Engineer: Our target, a GIY-YIG domain-containing protein from Hyphomonadaceae, presents a site that mixes aromatic and charged side chains. A nanobody has to bury the greasy parts without leaving polar groups unpaired.

The target sequence is MRDAGPAIWIYMLRCSNGAYYTGTYRGADVTVRVYEHNTRKFADSYTGRYLPVELAWCAASESIIDAVAFERQIKGWSRAKKDALIRGDYDALPALSRNRQQRNTSS

The starting nanobody is QVQLQESGGGLVQPGGSLRLSCAASGSDFSLYNYGWYRQPPGKQREWVATILFNGSTKYADSVKGRFAISRDNAKNTVYLQMNDLKPEDTAVYYCNAQDLFTVSWGQGTQVTVSS

Here is the predicted structure of the unmutated complex.
Amino acid sequence: MRDAGPAIWIYMLRCSNGAYYTGTYRGADVTVRVYEHNTRKFADSYTGRYLPVELAWCAASESIIDAVAFERQIKGWSRAKKDALIRGDYDALPALSRNRQQRNTSS
Amino acid sequence: QVQLQESGGGLVQPGGSLRLSCAASGSDFSLYNYGWYRQPPGKQREWVATILFNGSTKYADSVKGRFAISRDNAKNTVYLQMNDLKPEDTAVYYCNAQDLFTVSWGQGTQVTVSS
């Protein structure tokens, strides 16, 4: 298979205020998108108010539908679940999911 | 769905080295992130290292500078090079592959560091 399309990325940025921003990017190198945020290409976005940003996590997908669905899921995750995802601690994710509804905090 | 098979574990003396391998099949290897985890005797499984699809690596503090994770996309294999091994590195080592919605685990390989 020689004509794979460009990779579709789901990414999470850590903003200067500590908040996480989630987005998608179509291109070979997701760090280009990080550079675009930091050079104020998206100055009116949430990230534009809290520069600089850094890449906290990313994943590639061959499916834009799956990428959008996953992005929507992680936007709703607690801070603790996002932190576990960022460090690659998948054992913590089921435990954090069990506690999400009971914690009812800003996240 | 990816299937994973670890190998390379064994008995080694303190200060020694081992290289673990994690062979992946059944899916597009190059699009996944991979991690190594370990479960010491009587303890919970703990994270060791992660390599992203683009080659970026992260390590737990306890292994930083001694362990190196790498991937070979042509061979569909992830490696964990373990140097300067210590008795506390004794554990069953697992690799995993991280899809968007799921994680797949290997069966584990035993590493024993004893004098």

Analyst: The structures are modelled, so every effect on binding is a prediction, not a measurement. Numbering runs sequentially along each chain, without an antibody scheme. The starting nanobody is our working design, and it has no reliable docking position.

Engineer: Then its residues have no contacts to cite. Is predicted binding gained or reduced with F101G in CDR3?

Analyst: Reduced. The variant is also unplaced, so contacts cannot say why.

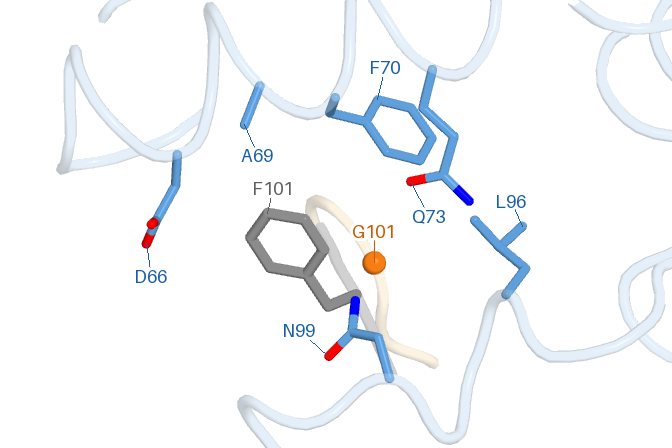
F101G near target A69, F70 and Q73, with the old side chain gray, the new one orange and target residues blue. In every panel, a dashed line is a polar contact in that particular model; the text follows the consensus of the predictions, so the two can differ.

Engineer: Can K58W, in CDR2, out-bind the working design in the models?

Analyst: No, it roughly ties. Trading a charge for a large ring leaves the docking unresolved.

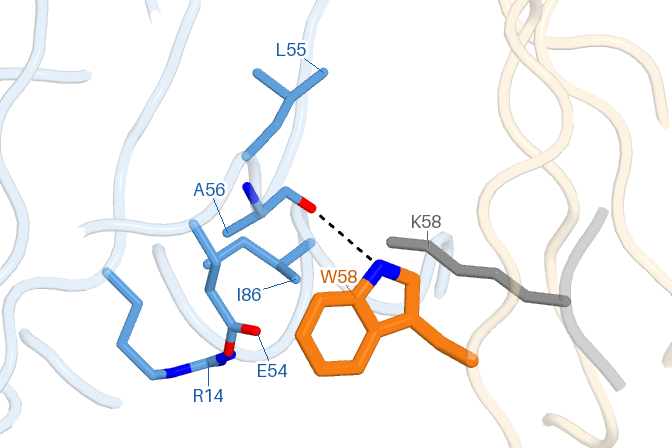
K58W near target L55, A56 and I86.

Engineer: Is L52F/K58D/L100W, across CDR2 and CDR3, expected to keep, gain or lose binding?

Analyst: Likely to lose it. No dependable complex emerges to explain the loss.

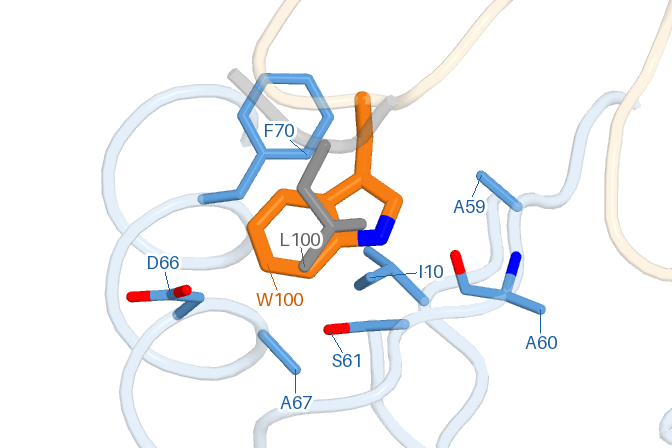
L100W near target S61, D66 and F70.

Engineer: Comment on whether L31G/N96D, in CDR1 and CDR3, favours or disfavours predicted binding.

Analyst: It disfavours binding. Placement stays uncertain, and neither mutation can be singled out.

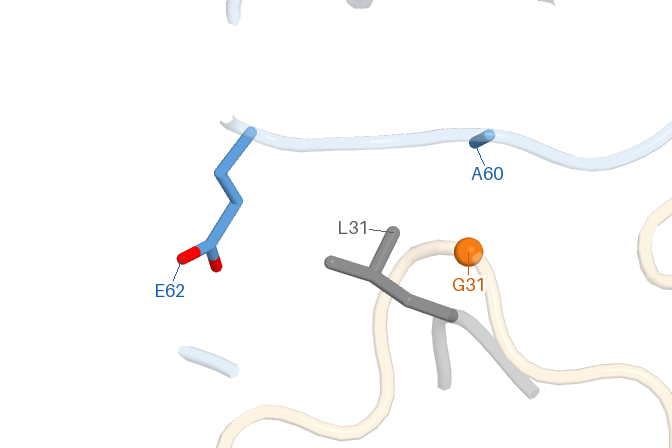
L31G near target A60 and E62.

Engineer: Does D28Y/F53Y/V103W, one mutation per CDR, leave predicted affinity intact?

Analyst: Yes, it is about the same. The new aromatic side chains do not settle the nanobody anywhere.

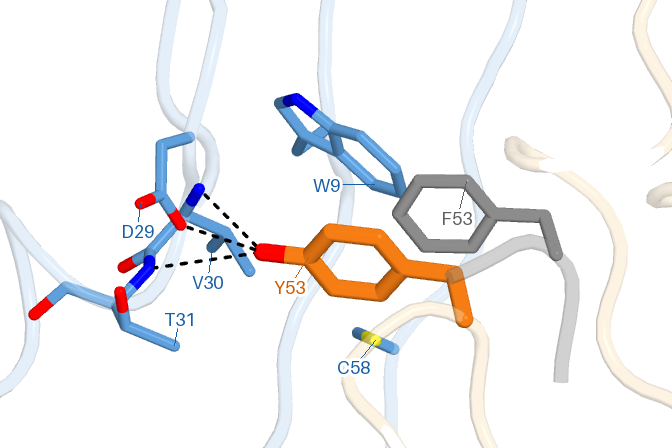
F53Y near target W9, V30 and C58.

Engineer: Is modelled binding gained or reduced with Q98N/L100I in CDR3?

Analyst: Reduced. These are conservative swaps, and there is still no trustworthy interface to interpret.

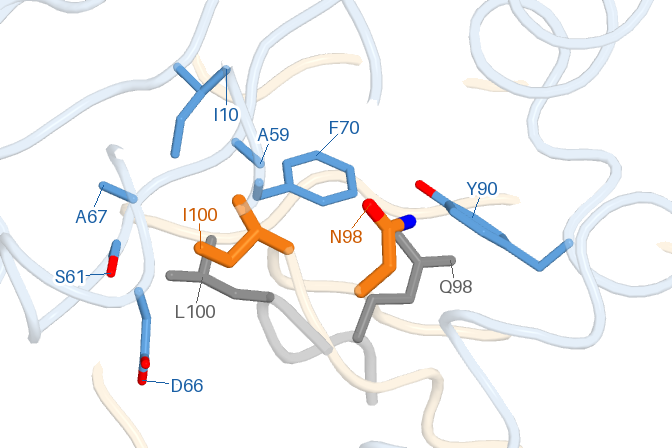
Q98N/L100I near target D66, F70 and Y90.

Engineer: Can D99Y, also in CDR3, be expected to out-bind the working design?

Analyst: Yes, by a wide margin, and a definite complex appears. Y99 lies against target S61 and hydrogen-bonds to the backbone of E62. The ring probably supplies contact surface, and removing a negative charge near that glutamate may also help. This becomes the working design.

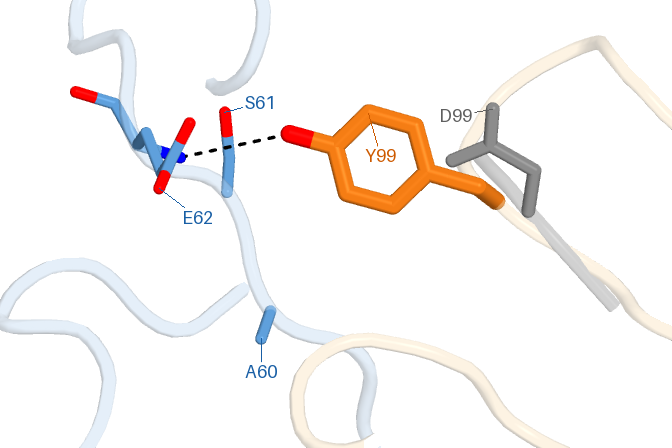
D99Y near target A60, S61 and E62.

Engineer: Binder D28 now forms a salt bridge with target R2 but sits near the like-charged E62. Binder S56 has no steady partner, and Q98 contacts and hydrogen-bonds to target Y90. Is D28R/S56I/Q98H expected to keep, gain or lose binding?

Analyst: Likely to gain it. R28 forms a salt bridge with target E62, H98 nestles against W57, F70 and Y90, and I56 only grazes L55. Binder Y37 also picks up hydrogen bonds, while F101 loses target L96. Charge pairing and aromatic contact are plausible causes, though their shares are unknown. All three mutations carry forward.

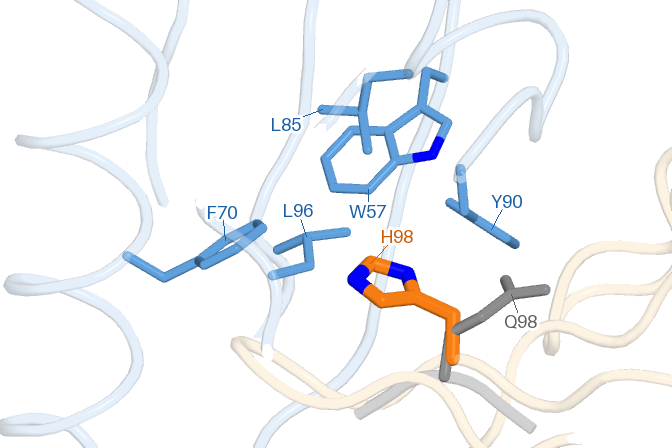
Q98H near target W57, F70 and Y90.

Engineer: Binder F53 covers target W9 and C58 through A60. Binder V103 touches Y90 and L96, with backbone-to-backbone bonds to S97 and N99. Does F53S/V103Y favour or disfavour predicted binding?

Analyst: It favours binding. S53 keeps W9 and hydrogen-bonds to the backbone of target A60. Y103 retains the earlier contacts, extends over D91, S97 and R98, and hydrogen-bonds to D91. Binder Y37 switches its hydrogen bonding to the R87 backbone, and N96 gains the G88 backbone. Both new hydroxyl-bearing residues may contribute, and both join the working design.

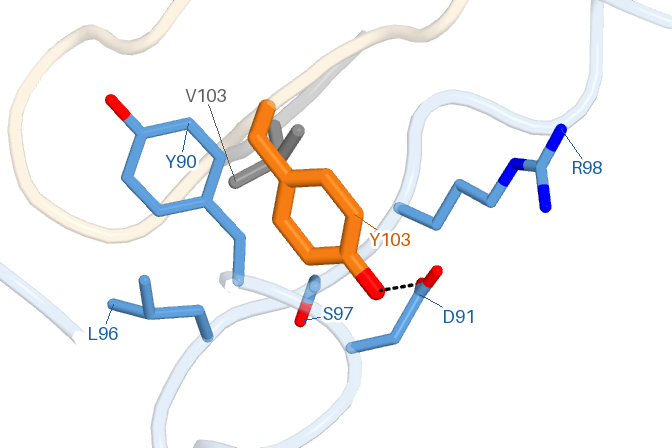
V103Y near target Y90, D91, L96 and R98.

Engineer: Binder L100 rests on target D66 and F70. Does L100R leave predicted affinity intact?

Analyst: No, it drops. R100 makes a salt bridge with D66 but leaves F70, and binder F101 loses target A69. The ion pair apparently does not repay the lost nonpolar contact.

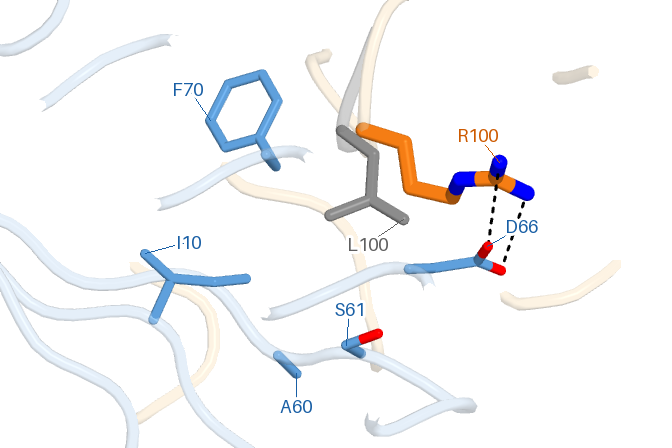
L100R near target D66 and F70.

Engineer: Binder T50 has no consistent contact, while S53 touches target W9 and bonds to the A60 backbone. Is predicted binding gained or reduced with T50I/S53Y?

Analyst: Reduced. I50 reaches target R87, and Y53 touches W9 and A60, but the backbone bond goes. Binder L31 and N54 also lose target P6 and C58, respectively. Bulk may disturb this patch, though either mutation could be responsible.

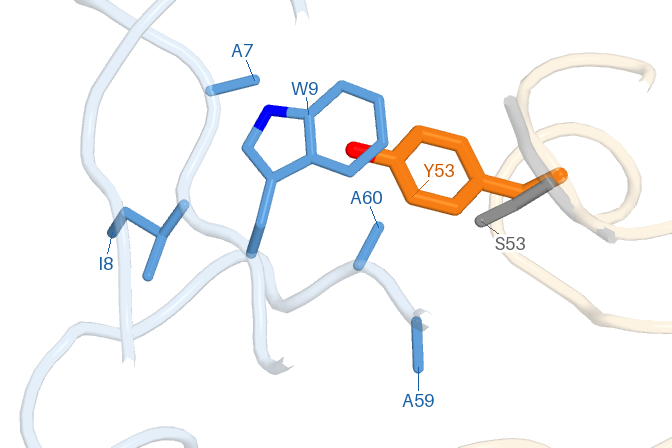
S53Y near target W9, A59 and A60.

Engineer: Binder K58 bonds to the target A56 backbone, H98 meets W57, F70 and Y90, and Y103 spans Y90, D91 and L96 through R98. Can K58T/H98Q/Y103V out-bind the working design in the models?

Analyst: No, it falls far short. T58 just brushes target R87, Q98 keeps only Y90, and V103 only L96. Hydrogen bonds to the A60, R87 and G88 backbones also vanish. Weakening several anchors together probably explains the size of the loss.

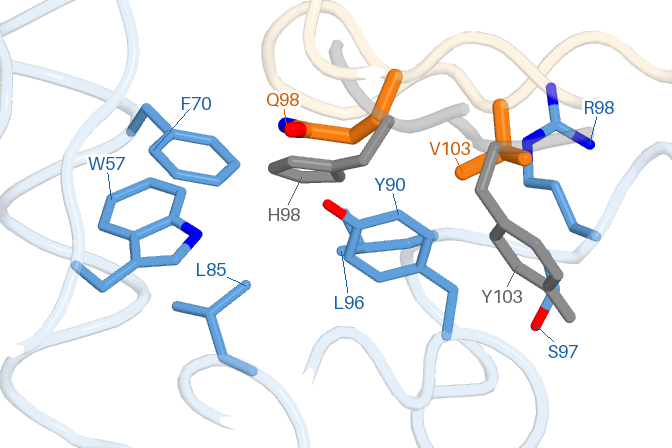
H98Q/Y103V near target W57, F70, Y90 and L96.

Engineer: Y103S alone changes that tyrosine, with its hydrogen bonds to target D91, S97 and N99. Is it expected to keep, gain or lose binding?

Analyst: Likely to lose it. S103 merely skims target Y90, L96 and S97, and those bonds disappear. New ones from binder W47, T50 and H98 do not compensate. This step isolates the tyrosine's value: a hydroxyl seems insufficient without the ring's reach and surface.

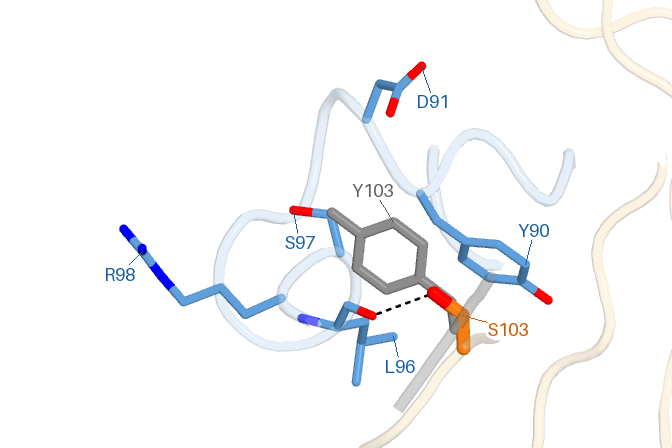
Y103S near target Y90, D91, L96 and S97.

Engineer: Binder L31 touches target P6 and E62. F101 lies on A69, F70 and Q73 and pairs backbones with S97, while Y103 covers the patch around D91. Does L31K/F101H/Y103E favour or disfavour modelled binding?

Analyst: It strongly disfavours binding. K31 touches target A60 and E62 without a salt bridge. H101 keeps F70 and hydrogen-bonds to Q73 but loses the backbone pairing, and E103 hardly reaches Y90. Lost nonpolar surface and an acid near target D91 may both be costly.

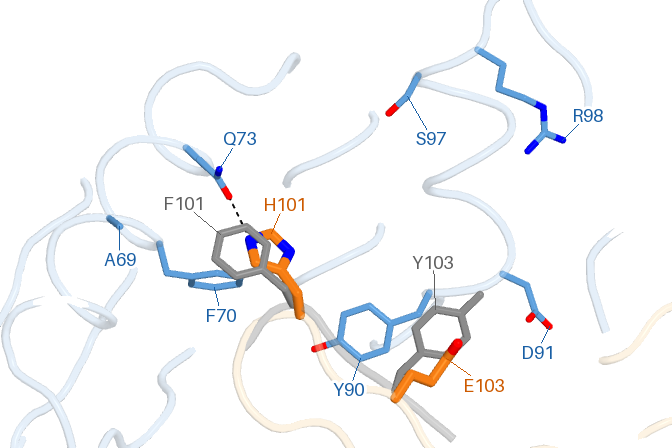
F101H/Y103E near target F70, Q73, Y90 and D91.

Engineer: Binder S53 and Y103 hydrogen-bond to the target's A60 backbone and D91, respectively. Does S53V/Y103H leave predicted affinity intact?

Analyst: No, it drops. V53 touches target W9, A59 and A60 but has no hydroxyl to offer. H103 holds only Y90 and L96, and binder H98 loses F70. The smaller ring seems an incomplete substitute for tyrosine, though valine may share the blame.

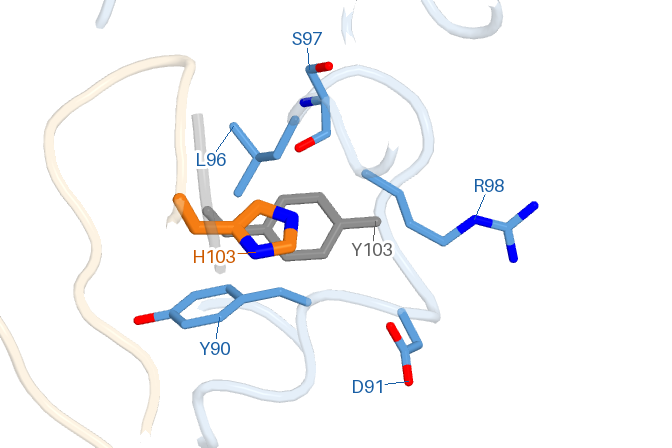
Y103H near target Y90, D91 and L96.

Engineer: Binder N33 bonds to the target C58 backbone, and N54 sits against W9, V30 and C58. Is predicted binding gained or reduced with N33M/N54M?

Analyst: Greatly reduced, and the nanobody shifts. M54 keeps the same neighbours, while M33 trades the backbone bond for contact with target W57 and Y90. Binder S53 loses its A60 bond too. Polar links to this strand may hold the nanobody in register, which methionine cannot do as well.

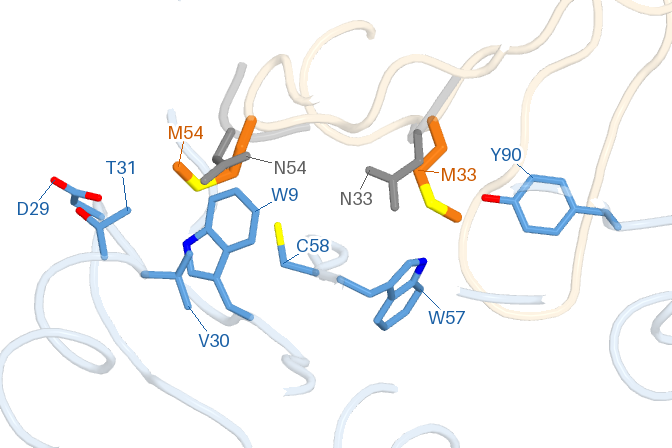
N33M/N54M near target W9, V30, W57 and C58.

Engineer: N33D/T50S/Y99L changes that C58 partner, the non-contacting T50, and the tyrosine beside target S61 and E62. Can it be expected to out-bind the working design?

Analyst: No, it falls far short and no longer docks reliably. Aspartate lacks asparagine's side-chain donor, and leucine lacks tyrosine's ring and hydroxyl. Either could matter, but no contacts remain to check.

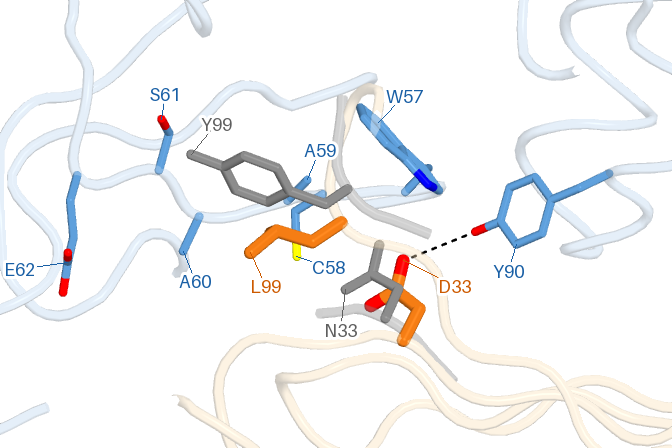
N33D/Y99L near target C58, S61 and E62.

Engineer: Binder L52 leans on target W57 and C58, and Y99 on S61 and the E62 backbone. Is L52K/Y99N expected to keep, gain or lose binding?

Analyst: Likely to lose a great deal, and placement again becomes uncertain. Lysine may suit that nonpolar patch poorly. Since neutral leucine and asparagine at 99 both accompany lost docking, tyrosine may do more than remove a charge, though neither is tested alone.

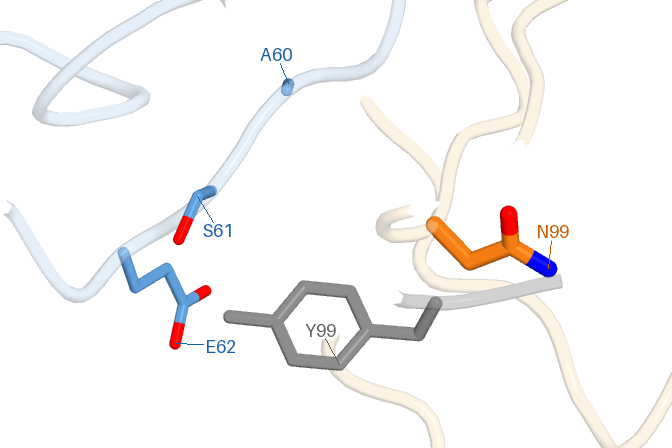
Y99N near target A60, S61 and E62.

Engineer: Which design comes out best overall?

Analyst: The working design, carrying D28R/F53S/S56I/Q98H/D99Y/V103Y. It has a confidently modelled interface and is predicted to bind far better than the start.

Its sequence is QVQLQESGGGLVQPGGSLRLSCAASGSRFSLYNYGWYRQPPGKQREWVATILSNGITKYADSVKGRFAISRDNAKNTVYLQMNDLKPEDTAVYYCNAHYLFTYSWGQGTQVTVSS

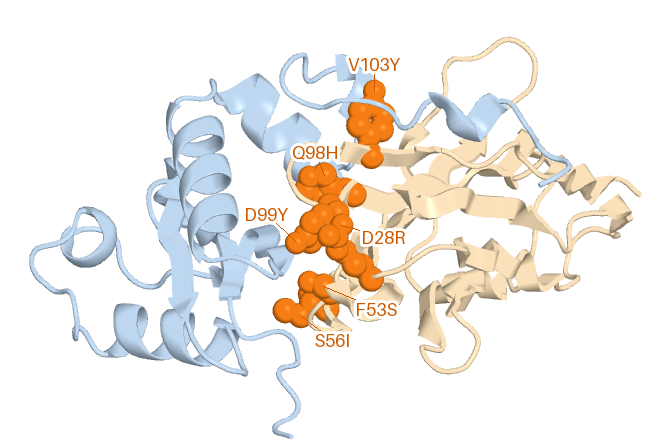
The final complex, with the target pale blue, the binder pale orange and side chains that differ from the start as orange spheres.

Engineer: What does this target want from a binder?

Analyst: The predictions favour a ring-rich CDR3. Single mutations support tyrosine at binder 99 beside target S61 and E62, tyrosine at 103 across Y90, D91 and L96, and leucine over arginine at 100 against F70. F101 also meets target F70, and H98 fits the W57, F70 and Y90 cluster.

With less certainty, because these positions change only in combination, they favour arginine at binder 28 opposite target E62, nonpolar L52 against W57, and small hydrogen-bonding residues at 33 and 53 for the backbone of C58 and A60. They argue against shrinking the CDR3 rings, putting acid near target E62 or D91, and giving up those backbone bonds for greasy bulk.